# Exploring a nanobody interface with a head decoration protein

The target is a head decoration protein from Oxalobacteraceae, or possibly one domain of it. The binding site spans a helix near its N-terminus, strands with exposed hydrophobic side chains, and an acidic stretch of loop and short helix.

Target: MTDYTKAAARADASLRRKGGLVTLRRETQPDYDPGTGGPVPGTGGQADYIGTGVKLNYNQDDIDGTLIKQGDQQLLLSPLQRDGTKMPTPSTSDTVLIGAKAYTIADVINLEPTDVALLYTLQLRGV

Starting nanobody: QVQLVESGGGLVQPGGSLRLSCVASGFTRSFIGMNWFRQAPGKEREFVAGVIVVFDVTYYADSVKGRFTVSRDDAKNTVYLQMNSLKPEDTGVYYCKRIGLGRSRVLWGQGTQVTVSS

All structures and binding outcomes here come from prediction, and none has been measured. Residues are numbered sequentially along each chain, without an antibody numbering scheme.

At the start, the nanobody's CDR2 loop lies against the target's N-terminal helix and nearby strands, while CDR3 reaches target Q74, D107 and I109. Each design is built on and compared with the reference, the best design so far.

## 1. R29L

Binder R29, in CDR1, only grazes target N59. As a result of R29L, some predicted affinity is lost.

The leucine finds no steady partner, and binder F47 loses contact with target T114. These small changes do not clearly explain the drop.

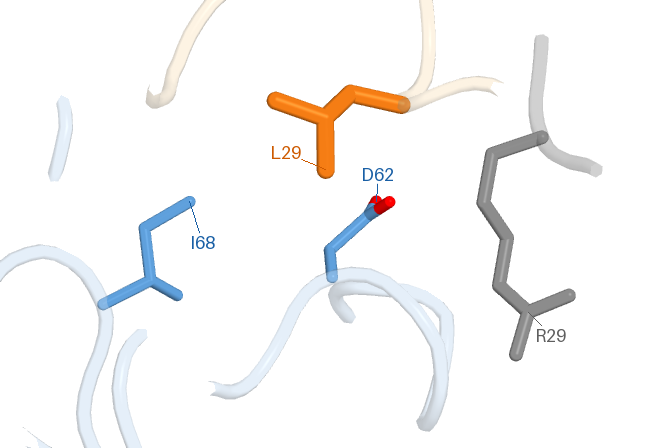
R29L near target D62 and I68, with the old binder overlaid on the new pose, the old side chain gray, the new one orange and target residues blue. These views use one predicted model apiece and draw its polar contacts as dashes; the discussion ignores those that don't recur across predictions.

## 2. R105Y

In CDR3, R105 forms a salt bridge with target D107 and rests against I109. The prediction for R105Y reads: probably a worse binder.

Tyrosine gives up both contacts and meets target L67 instead. A neutral ring likely cannot make up for the lost charge pair.

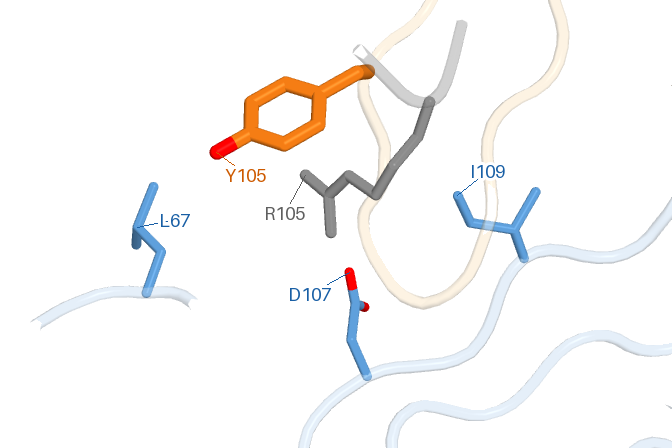
R105Y with target L67, D107 and I109.

## 3. Y59F

Y59, in CDR2, nestles among target Y4, A7, P113 and L118. Variant Y59F has far lower predicted affinity than the reference.

Phenylalanine touches the same four residues, so those contacts do not explain the loss. The missing hydroxyl presumably matters, though its role is unclear.

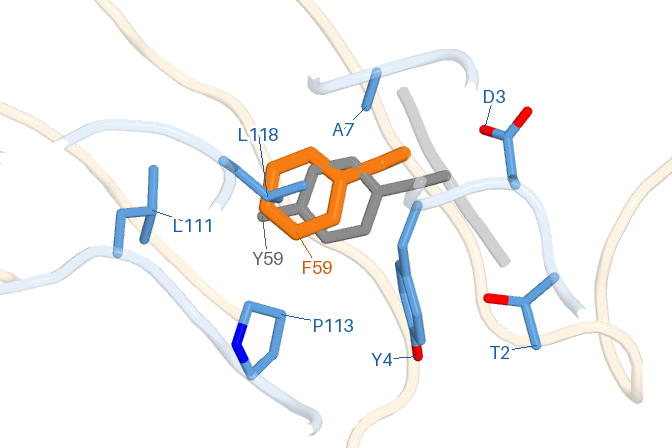
Y59F among target residues including Y4, A7, P113 and L118.

## 4. I99D

I99, in CDR3, sits against target L111. With I99D, the nanobody loses predicted affinity.

Aspartate only brushes target I109 and L111. A carboxylate probably pays to shed water beside these hydrophobic residues and gets little back.

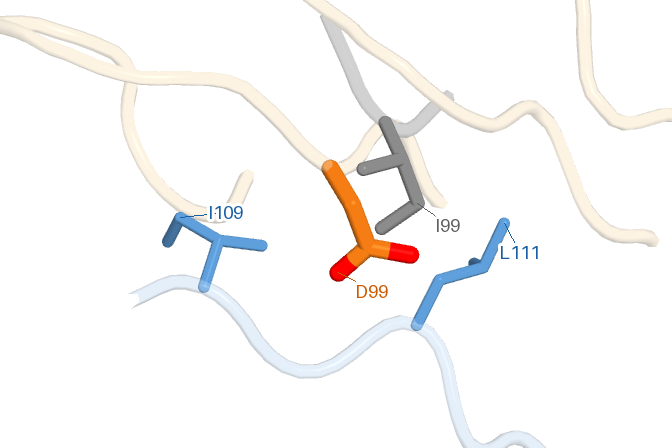
I99D beside target I109 and L111.

## 5. V57I

V57, in CDR2, touches A7 and R10 on the target helix. The computed verdict on V57I is a better binder, and this design becomes the reference.

Isoleucine keeps both contacts and adds target A11, suggesting that its extra carbon fills space along the helix. Elsewhere, binder L101 reaches target L56, and the backbone of binder G102 gains a hydrogen bond to target Q74.

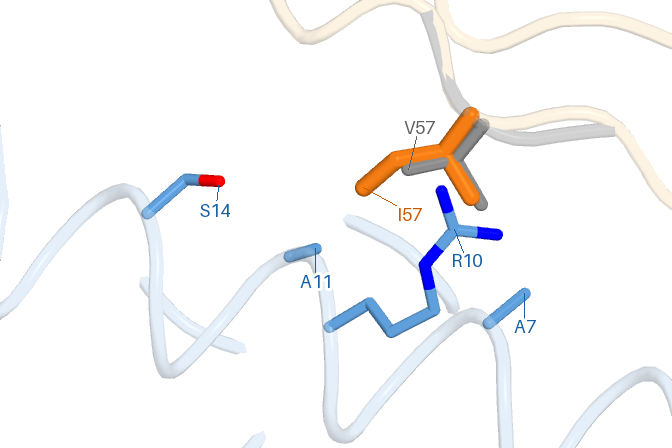
V57I with target A7, R10, A11 and S14.

## 6. R29G

In the new reference, binder R29 forms a salt bridge with target D62. Variant R29G has similar predicted affinity, so the reference stays.

Glycine makes no steady target contact. The bridge appears to contribute little, as is common for charge pairs exposed to water.

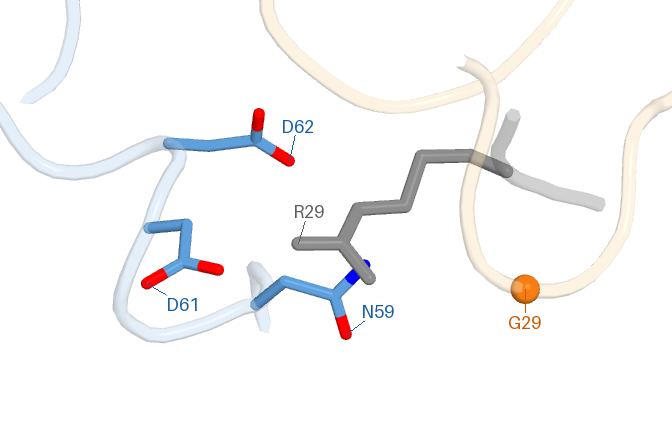
R29G near target N59, D61 and D62.

## 7. Y59S

Y59S removes the binder ring that lies among target Y4, A7, P113 and L118. As a result, much predicted affinity is lost.

The complex cannot be modelled with confidence, leaving no new contacts to interpret. Serine has a hydroxyl and phenylalanine has a ring, yet neither substitutes for tyrosine, suggesting that this position needs both.

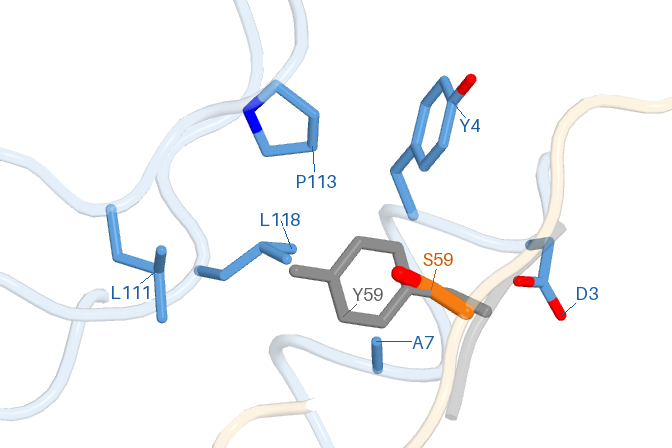
Y59S with target residues including Y4, A7, P113 and L118.

## 8. R103Q

R103, in CDR3, hydrogen-bonds to the backbone of target D61 and leans on I68. R103Q is predicted to make a worse binder.

Glutamine loses both contacts and only skims target L67. Arginine's reach and positive charge may better suit this acidic region.

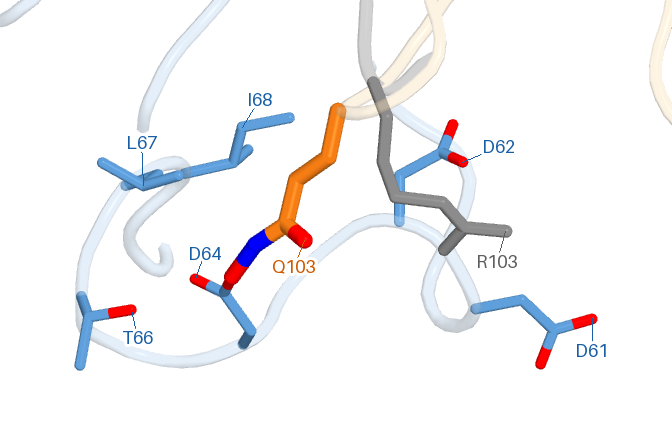
R103Q near target D61, D62, D64, L67 and I68.

## 9. N35W

N35, in CDR1, lightly contacts target L111 and P113. Against the reference, variant N35W has far lower computed affinity.

Tryptophan presses on both residues, but binder I52 loses target L111 and binder G102 loses its hydrogen bond. The large ring probably makes its own contacts at the expense of the overall fit.

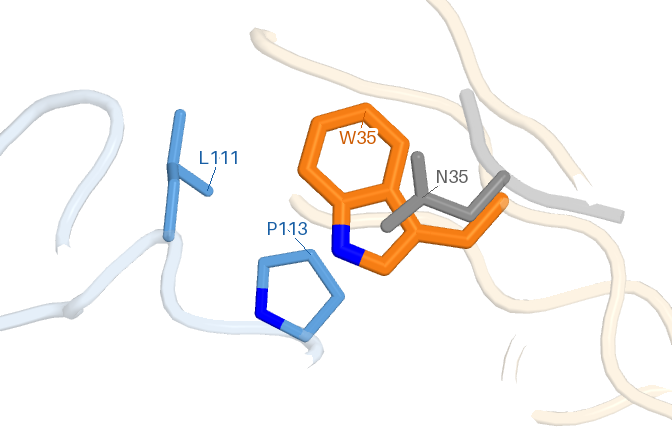
N35W beside target L111 and P113.

## 10. I57L

Binder I57 lies along target A7, R10 and A11. As a result of I57L, predicted affinity falls sharply.

Leucine keeps R10 and A11 but misses A7, and the CDR3 contacts gained with V57I disappear. Valine and isoleucine both branch at the beta carbon, close to the backbone, and that shape seems to suit this spot.

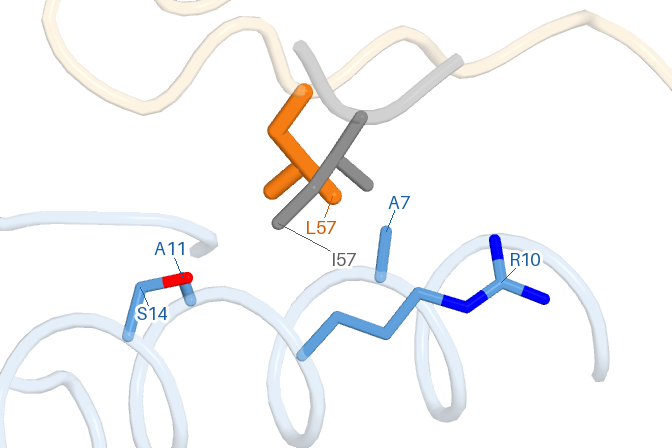
I57L with target A7, R10, A11 and S14.

## 11. F55L

F55, in CDR2, covers target A11, S14, L15 and L119. The prediction marks F55L as probably neutral, and it is not carried forward.

Leucine retains only A11, while binder S30 gains hydrogen bonds to target N59 and D62. Those bonds may offset the lost packing.

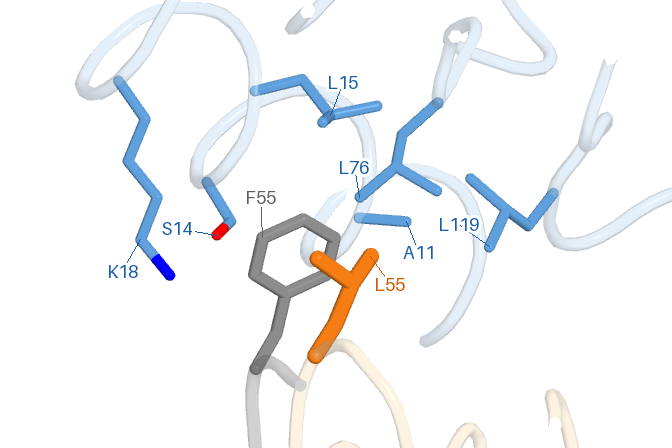
F55L among target residues including A11, S14, L15 and L119.

## 12. I99R

In the current reference, binder I99 just brushes target I109 and L111. Variant I99R has far lower modelled affinity.

Arginine contacts target I109 and hydrogen-bonds to the backbone of N110, while binder L101 loses target L56 and binder G102 loses its bond to Q74. With aspartate also unfavorable, this hydrophobic patch appears to resist either charge.

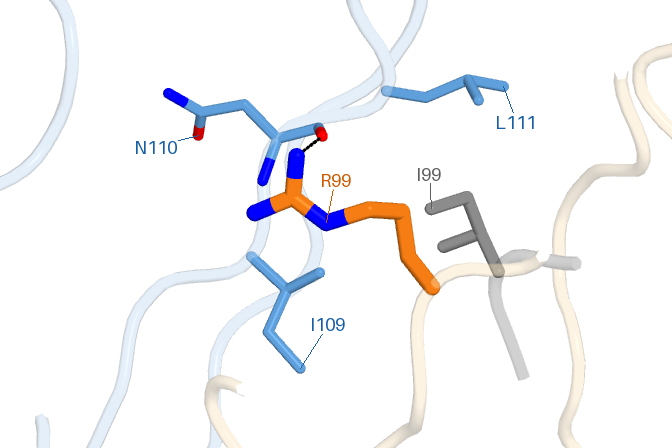
I99R beside target I109, N110 and L111.

## 13. R29W

R29W puts a bulky ring in place of the binder arginine that pairs with target D62. Predicted affinity is neither gained nor lost, and the reference stands.

Like glycine, tryptophan finds no lasting partner, again suggesting that the salt bridge is dispensable.

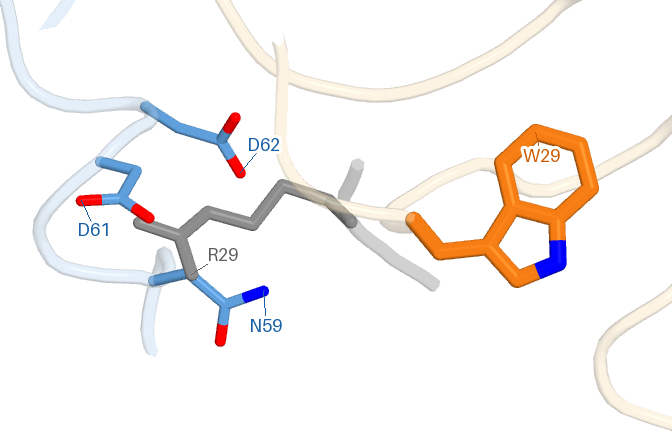
R29W near target N59, D61 and D62.

## 14. S104N

S104, in CDR3, has no consistent contact with the target. The computed call on S104N is probably a neutral change, so serine stays.

Asparagine does not engage the target either. Swapping small polar residues away from the contact surface likely changes little.

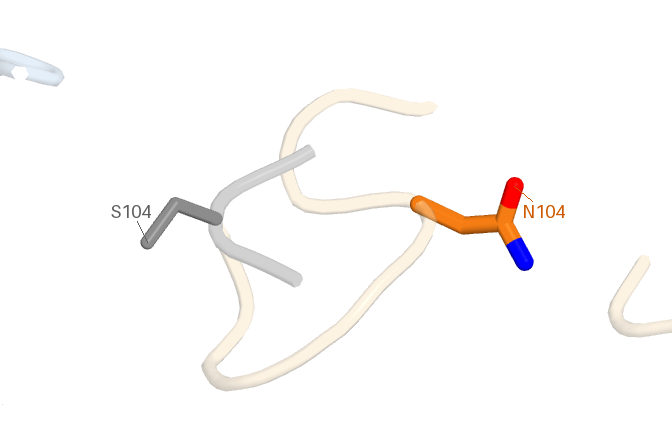
S104N, with the old binder overlaid on the new pose and no target residue close enough to draw.

## 15. N35F

N35F replaces the binder asparagine that grazes target L111 and P113. This variant's predicted affinity is far below that of the reference.

Phenylalanine meets target L111, but CDR2 loses contacts on the target helix: binder F55 loses A11, and binder I57 loses A7 and A11. As with tryptophan, bulk here seems to disrupt packing elsewhere.

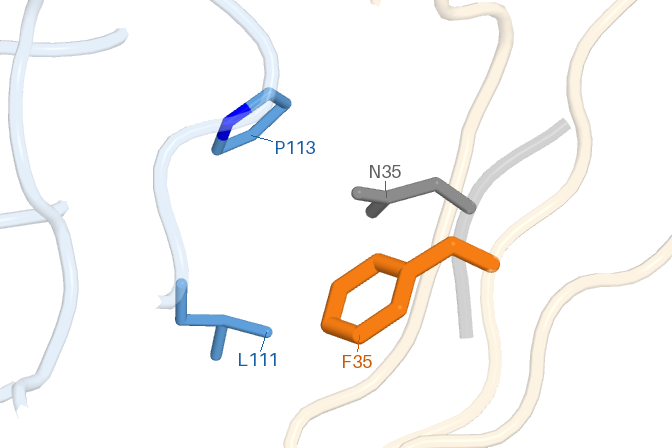
N35F beside target L111 and P113.

## 16. G102I

G102, in CDR3, hydrogen-bonds to target Q74 through its backbone. As a result of G102I, predicted affinity is gained, and this design becomes the reference.

Isoleucine trades that bond for packing against target L67, I68, D107 and Q123. The pose shifts, with binder R29 now hydrogen-bonding to the backbone of target D61, and binder S30 to target N59 and D62. The gain may reflect both the new hydrophobic packing and these CDR1 bonds.

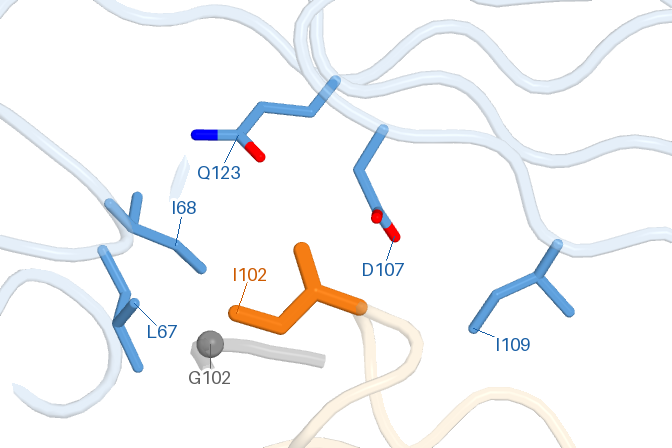
G102I with target L67, I68, D107, I109 and Q123, the old binder overlaid on the new pose.

## What this target wants from a binder

The best design is V57I + G102I. It is predicted to bind far better than the starting nanobody, and its interface is modelled with confidence.

Final nanobody: QVQLVESGGGLVQPGGSLRLSCVASGFTRSFIGMNWFRQAPGKEREFVAGVIVVFDITYYADSVKGRFTVSRDDAKNTVYLQMNSLKPEDTGVYYCKRIGLIRSRVLWGQGTQVTVSS

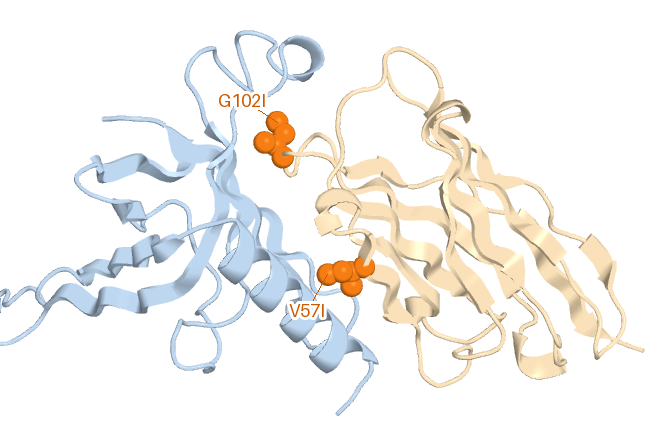
The final complex, with the target pale blue, the binder pale orange and the V57I + G102I side chains as orange spheres.

Along the target's N-terminal helix, the predictions favor a precise fit from CDR2. Binder position 59 calls for tyrosine, apparently for both ring and hydroxyl, and position 57 prefers isoleucine to valine, with leucine far behind. Position 55 accepts phenylalanine or leucine.

In CDR3, they favor isoleucine at 99 beside the target's hydrophobic strand, and at 102 against target L67 and I68. Arginine fares better than the replacements tried at 103 and 105. In the final pose, binder R103 pairs with target D107 and binder R105 with target D64.

Binder position 104 tolerates asparagine, and 29 tolerates glycine or tryptophan alongside V57I, although leucine there is unfavorable in the starting design. The predictions argue most clearly against aromatic bulk at 35, leucine at 57, charge at 99 and giving up the tyrosine at 59.